# Tuning a nanobody against ribosomal protein L15

The binder covers a surface of bacterial 50S ribosomal protein L15 made mainly of a helix and nearby loops. Charged lysines and glutamates lie there beside nonpolar alanine and leucine.

Target sequence: MPLQRRVPKRGFHNPCRKSAAVVNLGQLEIFASGSEVTPETLKKHGLVRGKEERVKILGDGSLSKPLTVKAHGFSLKAKEKIEALGGKAELVIPHA

Starting nanobody sequence: QVQLVESGGGSVQAGGSLRLSCAASGVTDGLISMGWFRQAPGKQREFVAAIFIDDGEPYYADSVKGRFTITRDNAKNTMYLQMDSLKPEDTAVYYCNALILLSRDKLETYWGQGTQVTVSS

Here is the predicted structure of the unmutated complex.
Amino acid sequence: MPLQRRVPKRGFHNPCRKSAAVVNLGQLEIFASGSEVTPETLKKHGLVRGKEERVKILGDGSLSKPLTVKAHGFSLKAKEKIEALGGKAELVIPHA
Amino acid sequence: QVQLVESGGGSVQAGGSLRLSCAASGVTDGLISMGWFRQAPGKQREFVAAIFIDDGEPYYADSVKGRFTITRDNAKNTMYLQMDSLKPEDTAVYYCNALILLSRDKLETYWGQGTQVTVSS
Repeated sequence: MPLQRRVPKRGFHNPCRKSAAVVNLGQLEIFASGSEVTPETLKKHGLVRGKEERVKILGDGSLSKPLTVKAHGFSLKAKEKIEALGGKAELVIPHA
Repeated sequence: QVQLVESGGGSVQAGGSLRLSCAASGVTDGLISMGWFRQAPGKQREFVAAIFIDDGEPYYADSVKGRFTITRDNAKNTMYLQMDSLKPEDTAVYYCNALILLSRDKLETYWGQGTQVTVSS
């Protein structure tokens, strides 16, 4: 089947495609206390790639300061640690 | 119902020490962490220290690391904050809190009424 004559299949499935970029809590220690952490600030600091569409925060590592963290997902452990430190874990709605 | 009672506040000169206590009652299941926050006049409440119940791991704000120690007495369900090398900047009302998991994804924070700590030059 010639490549030039075939339109790519619509709606193909790849269960690993477009998985969320993962950021662990320990990586957030670079931010100042009380800072707002967003997918944009994470990209700016090189913690996620500029092409990543979604960001999920996991609870591994040490964090010693309150942060307002905005992300597309959080593990339960991440929420626990963020809130125990006086921060906020805020879900952001992905762009349409 | 969850109740948190702080004690141990008071006045001390700079360089001195104080030990705060927080007694928790009414906690049945789901206790995730206990911690201390403080609020100075005209400022926002800020994190001081926390201890997680499952592994006993402590967490400290940068401003208090090396000076403050959080511990928990499992037998008495009481948390302590040992505050050494106190500075005038540590003057605040100190609040105990508890983070409790009420259901699979519902976290709730409970607060004490606060205890005053005053550090004079």

Residues are numbered sequentially along each chain, not by an antibody scheme, and CDR1, CDR2 and CDR3 are the nanobody's variable loops. Each step makes one binder mutation in the best design so far and is judged against that design. All structures and outcomes are computed rather than measured, so real binding may differ.

## Step 1: A50M

True or false: A50M makes the nanobody a weaker binder of the target.

Result: True, it is predicted to become weaker. In CDR2, A50 only grazes target A84. With methionine there, the binder has no reliable placement on the target, which suggests too little room for a longer side chain. Alanine stays.

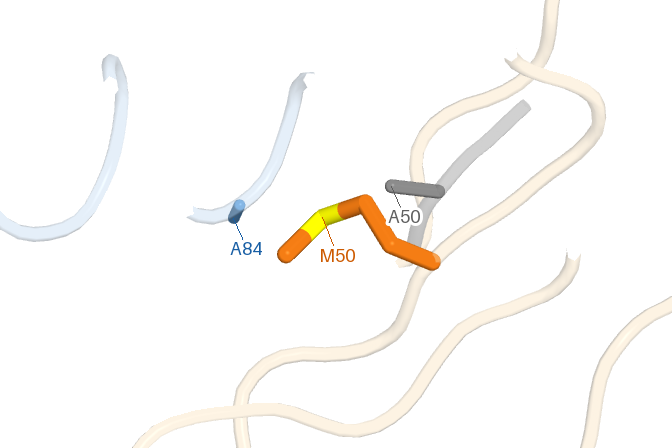
A50M near target A84, with the old side chain in gray, the new one in orange and the target in blue. Each close-up shows one of several predicted models, with close polar atoms joined by dashes; the text follows the consensus of the predictions, so the two can differ.

## Step 2: L107R

Suppose someone swaps in L107R. Is that an upgrade for binding?

Result: Yes, a large predicted upgrade. In CDR3, L107 rests against target K79 and E80. Arginine still touches K79, despite their shared positive charge, and lies along target E83, forming a salt bridge with it. That pairing of opposite charges probably outweighs the repulsion. Binder Y59 also gains contact with target S62 and K81. L107R is carried forward.

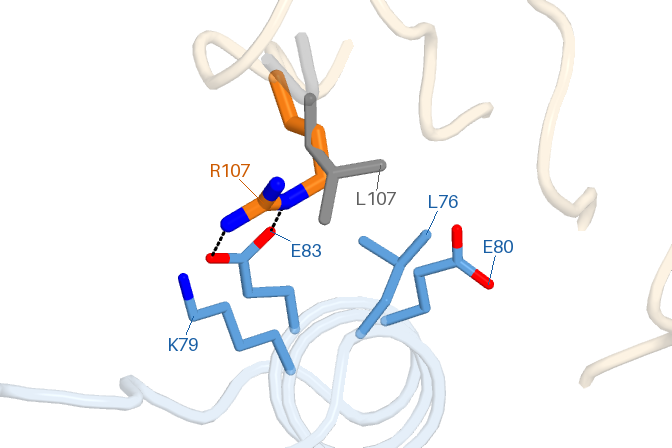
L107R with target L76, K79, E80 and E83.

## Step 3: F52W

What does F52W do to the binder's affinity for the target?

Result: It sharply lowers predicted affinity. The CDR2 ring of F52 lies across target E80, K81 and A84. Tryptophan is also aromatic, but leaves the binding arrangement uncertain, perhaps because its double ring is too bulky for this face of the helix. Phenylalanine stays.

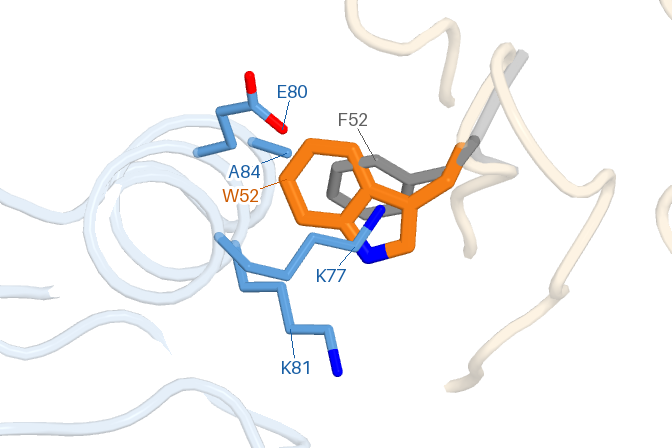
F52W laid onto the earlier design's pose, with target K77, E80, K81 and A84.

## Step 4: D105Q

Does the D105Q variant retain less affinity than the best design so far?

Result: No, it is expected to retain about the same. At this stage, neither aspartate nor neutral glutamine at this CDR3 position touches the target consistently, which may be why removing the charge matters little. D105 remains.

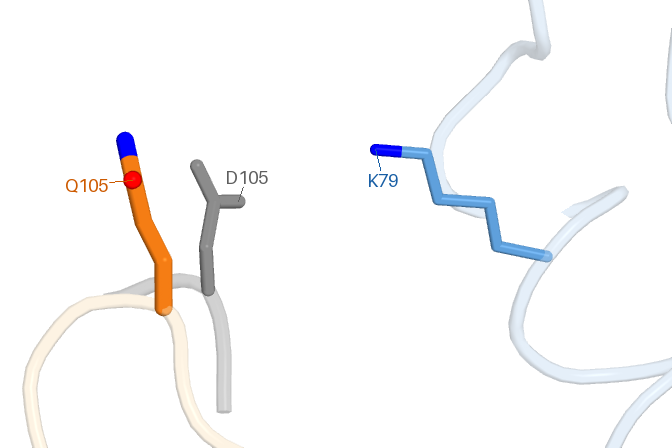
D105Q with target K79.

## Step 5: Y59L

True or false: Y59L makes the nanobody a weaker binder.

Result: False, it is predicted to become stronger. In CDR2, Y59 touches target S62 and K81 and hydrogen bonds to K81. Leucine instead nestles against target K81 and L85, where a compact nonpolar side chain plausibly suits the lysine's carbon stem and the neighboring leucine.

Salt bridges also appear from binder D55 to target K77 and from binder E57 to target K81, and may contribute. Meanwhile, binder F47 loses contact with target S64, and binder L99 with target A84. Y59L is carried forward alongside L107R.

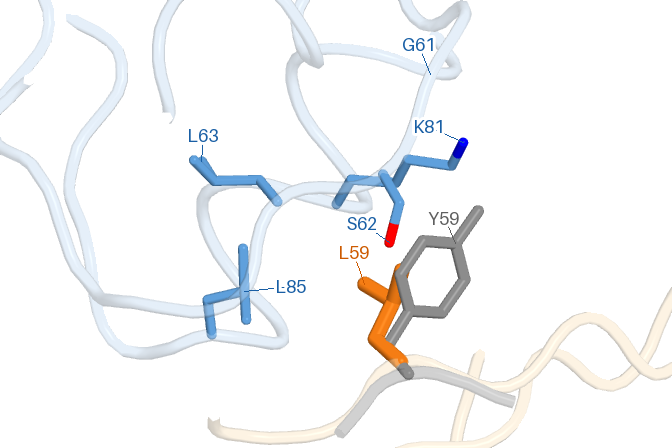
Y59L with target G61, S62, L63, K81 and L85.

## Step 6: I32V

Suppose someone swaps in I32V. Is that an upgrade?

Result: No, the prediction is more of a wash. Both isoleucine and the smaller valine at this CDR1 position lean on target E80, so the extra carbon seems dispensable. Binder L99 regains contact with target A84, without a clear overall benefit. Isoleucine stays.

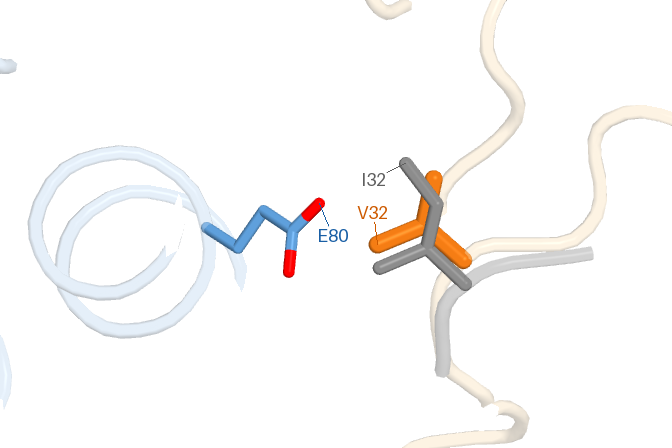
I32V with target E80.

## Step 7: L59W

What does L59W do to affinity?

Result: It greatly lowers computed affinity. Binder L59 fits against target K81 and L85, whereas the tryptophan variant finds no convincing way to sit on the target. Tyrosine is accommodated here, so the broader double ring may exceed the available space. Leucine stays.

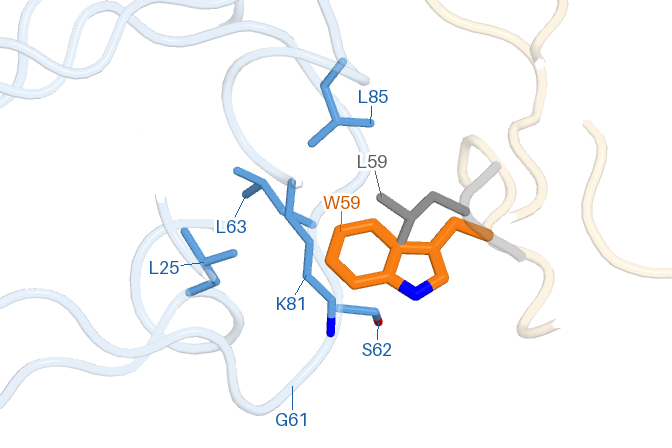
L59W with target L25, G61, S62, L63, K81 and L85.

## Step 8: L59Q

Does the L59Q variant retain less affinity than the best design so far?

Result: Yes, it is predicted to retain less. Glutamine leaves target K81 and L85 for the target loop, touching S62 and hydrogen bonding to the backbone of L63. Binder F47 regains target S64, and binder L99 regains target A84. As with tyrosine, a hydrogen bond appears to be worth less here than leucine's nonpolar fit. L59 remains.

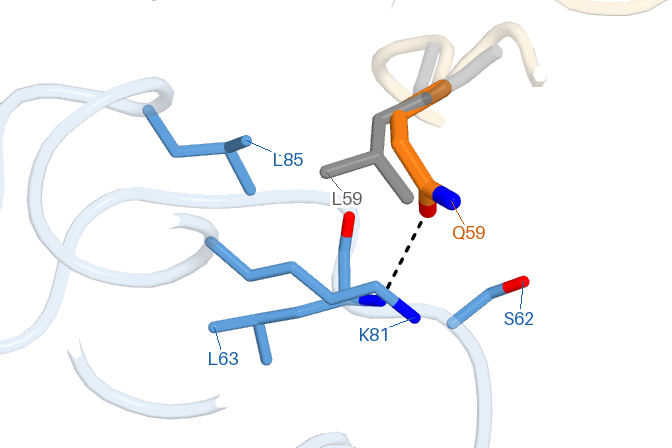
L59Q with target S62, L63, K81 and L85.

## Step 9: S33I

True or false: S33I weakens binding.

Result: True, modelled binding becomes much weaker. In CDR1, the small S33 just brushes target A84. With isoleucine, no dependable complex emerges. Its branched bulk may crowd the helix, though losing serine's hydroxyl could also matter. Serine stays.

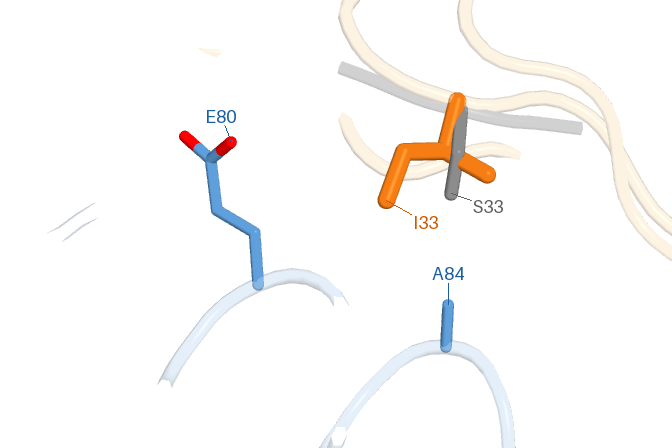
S33I with target E80 and A84.

## Step 10: F52D

Suppose someone swaps in F52D. Is that an upgrade for binding?

Result: No, a large predicted downgrade. The binder loses the ring that covers target E80, K81 and A84, and its placement becomes uncertain. Aspartate offers little nonpolar surface, and its negative charge may repel target E80. F52 remains.

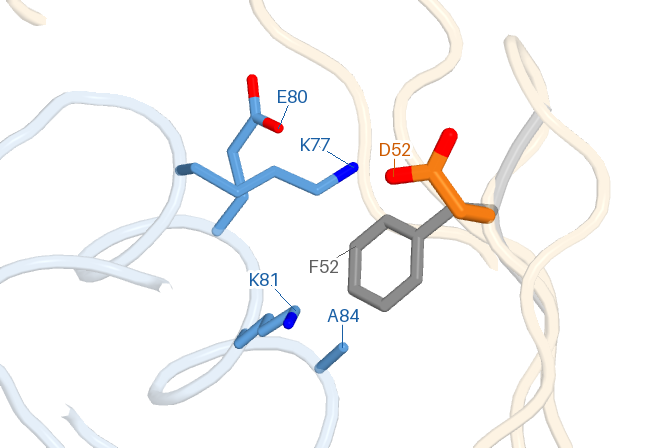
F52D laid onto the earlier design's pose, with target K77, E80, K81 and A84.

## Step 11: R107Y

What does R107Y do to the binder's affinity?

Result: It lowers expected affinity. Tyrosine still rests against target E83, but gives up arginine's salt bridge to it and the contact with target K79. Touching the glutamate with a neutral ring seems a poor substitute for pairing with its charge. Arginine stays.

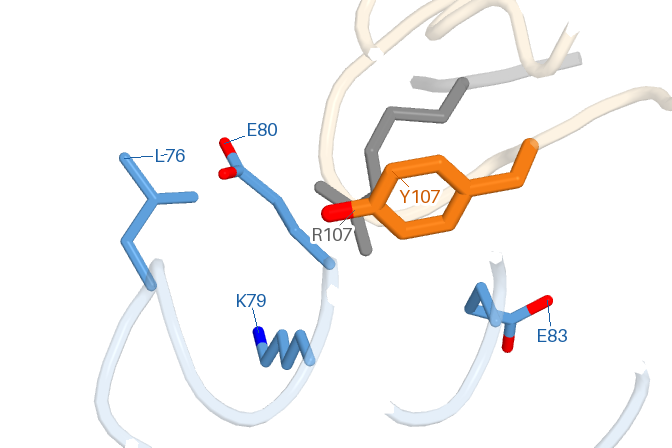
R107Y with target L76, K79, E80 and E83.

## Step 12: F52E

Does the F52E variant retain less affinity than the best design so far?

Result: Yes, far less in the prediction. Glutamate reaches farther than aspartate, yet it too leaves the binder without a well-defined position. Extra length apparently cannot make an acidic side chain replace a flat ring over target E80, K81 and A84. Phenylalanine stays.

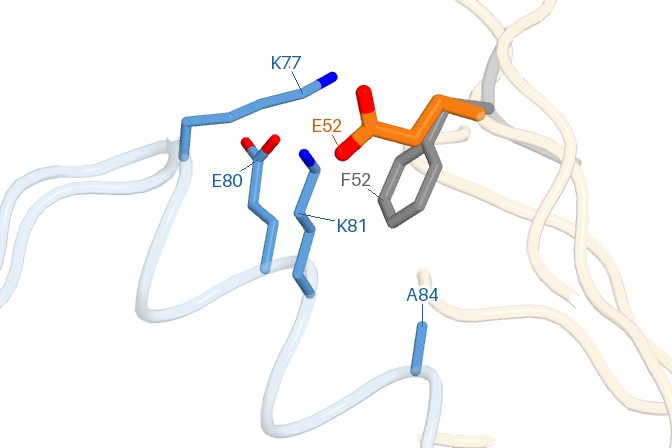
F52E laid onto the earlier design's pose, with target K77, E80, K81 and A84.

## Step 13: R107K

True or false: R107K makes the nanobody a weaker binder.

Result: True, it is predicted to become weaker. Lysine preserves the salt bridge with target E83, but loses arginine's close fit against target K79 and E83. Charge therefore seems only part of the benefit, with arginine's broad, flat tip supplying useful surface as well. R107 remains.

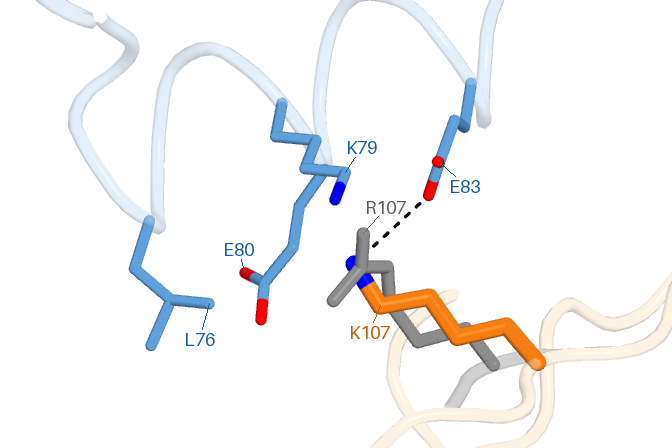
R107K with target L76, K79, E80 and E83.

## Step 14: A50W

Suppose someone swaps in A50W. Is that an upgrade?

Result: No, a severe downgrade in computed binding. Alanine's light touch on target A84 gives way to a complex with no trustworthy arrangement. Together with methionine's milder loss, this suggests a tight space where more bulk costs more. Alanine stays.

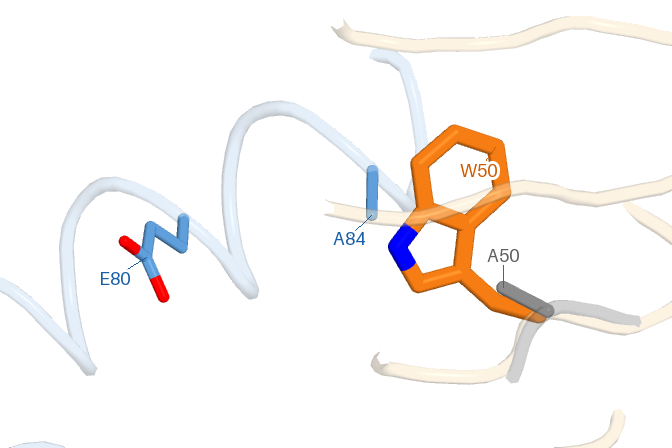
A50W laid onto the earlier design's pose, with target E80 and A84.

## Step 15: R107P

What does R107P do to affinity?

Result: It steeply lowers predicted affinity. Proline hardly reaches target E83, and both the salt bridge and the contact with target K79 disappear. Its ring also restricts the backbone, which could distort CDR3 and add to the loss. Arginine stays.

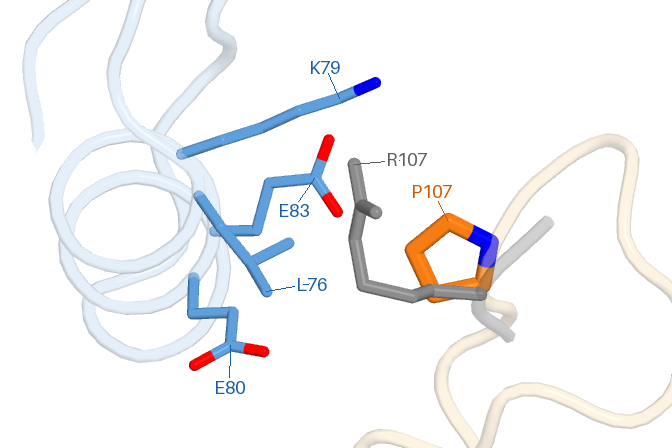
R107P with target L76, K79, E80 and E83.

## Step 16: T109H

Does the T109H variant retain less affinity than the best design so far?

Result: No, it is predicted to hold more. In CDR3, T109 has no lasting contact with the target. Histidine hydrogen bonds to the backbone of target E83, probably because its ring reaches farther than threonine's hydroxyl. Binder L99 also recovers contact with target A84. T109H is carried forward with Y59L/L107R.

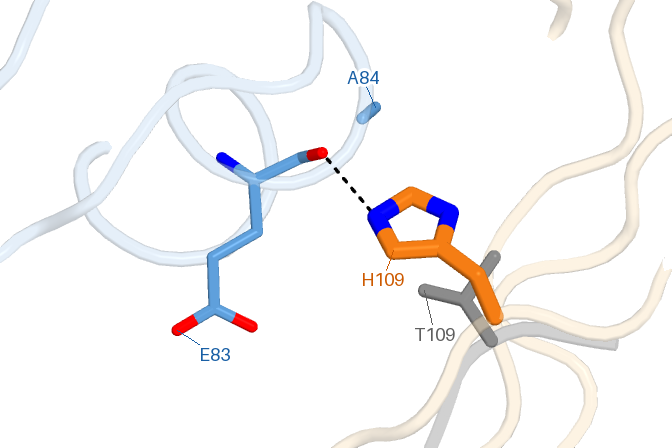
T109H with target E83 and A84.

## Step 17: L99V

True or false: L99V weakens binding.

Result: True, predicted binding becomes far weaker. In CDR3, L99 presses against target E83 and A84, while the shorter valine only skims A84. The salt bridge that binder D105 by now makes with target K79 also disappears, although binder F47 gains contact with target A84. Leucine's reach seems necessary to fill this space, and L99 remains.

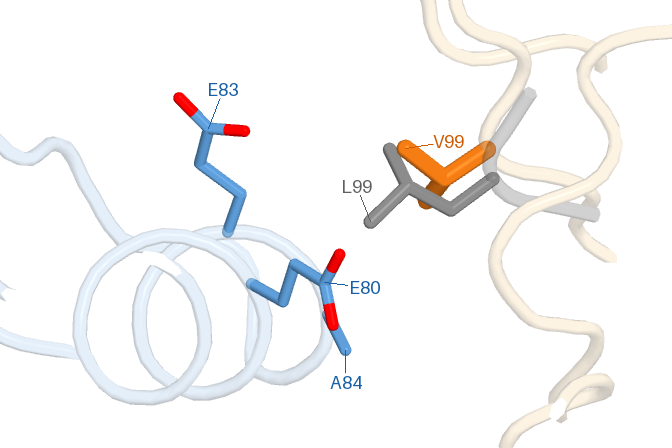
L99V with target E80, E83 and A84.

## Step 18: F52Y

Suppose someone swaps in F52Y. Is that an upgrade for binding?

Result: No, a large predicted downgrade. Tyrosine keeps phenylalanine's contact with target E80 but loses target K81 and A84. It adds only a hydroxyl, so this site appears intolerant of extra size or polarity, in keeping with the tryptophan and acidic variants. Phenylalanine stays.

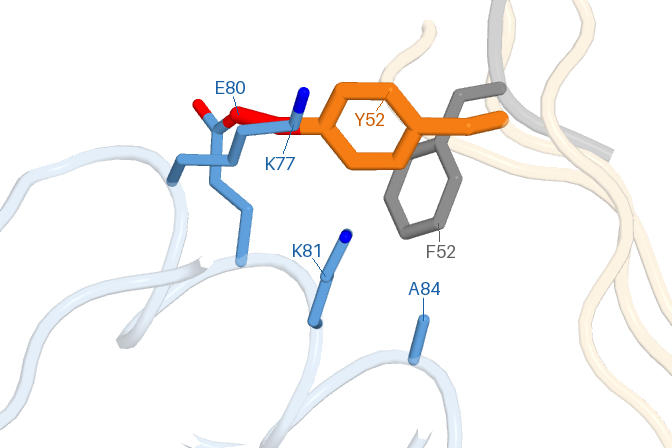
F52Y with target K77, E80, K81 and A84.

## The resulting design

The best design overall is Y59L/L107R/T109H. It is predicted to bind far better than the starting nanobody, and its interface is modelled with confidence.

Final sequence: QVQLVESGGGSVQAGGSLRLSCAASGVTDGLISMGWFRQAPGKQREFVAAIFIDDGEPLYADSVKGRFTITRDNAKNTMYLQMDSLKPEDTAVYYCNALILLSRDKREHYWGQGTQVTVSS

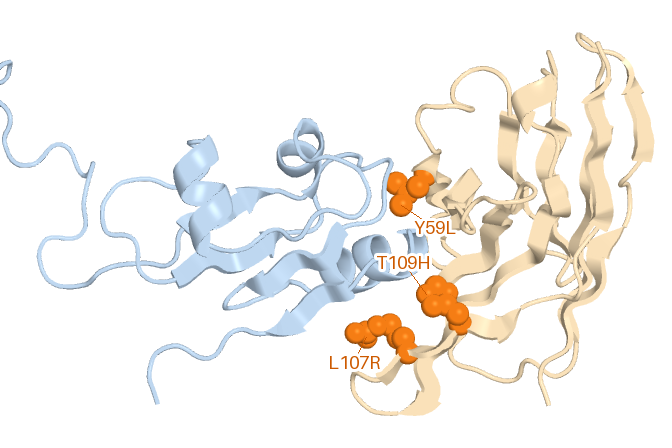
The whole final complex, with the target in pale blue, the binder in pale orange and the Y59L/L107R/T109H side chains as orange spheres.

## What this target wants from a binder

The predictions favor a closely fitted nonpolar center over the target helix. That means phenylalanine at binder position 52 across target E80, K81 and A84, leucine at 99 against target E83 and A84, and leucine at 59 against target K81 and L85. Binder positions 33 and 50, beside target A84, appear to need small side chains. The binder's framework residues F37 and F47 also cover target L85, though no step tests them.

Around that center, the predictions favor polar groups with the right reach. Arginine at binder position 107 offers target E83 both charge and contact surface, and histidine at 109 reaches the same residue's backbone. Acidic binder residues pair with target lysines: D54 and D55 with K77, E57 with K81, and D105 with K79. Their individual value is uncertain, since only D105 is mutated, with little effect and before its bridge appears.

The predictions argue against bulk at binder positions 33 and 50, large rings or glutamine at 59, a shorter side chain at 99, and replacing R107, especially with proline. Every replacement tried for binder F52 is costly. Chemical resemblance is no guarantee: I32V leaves expected binding about level, but R107K lowers it, and F52Y and L99V each lower it greatly.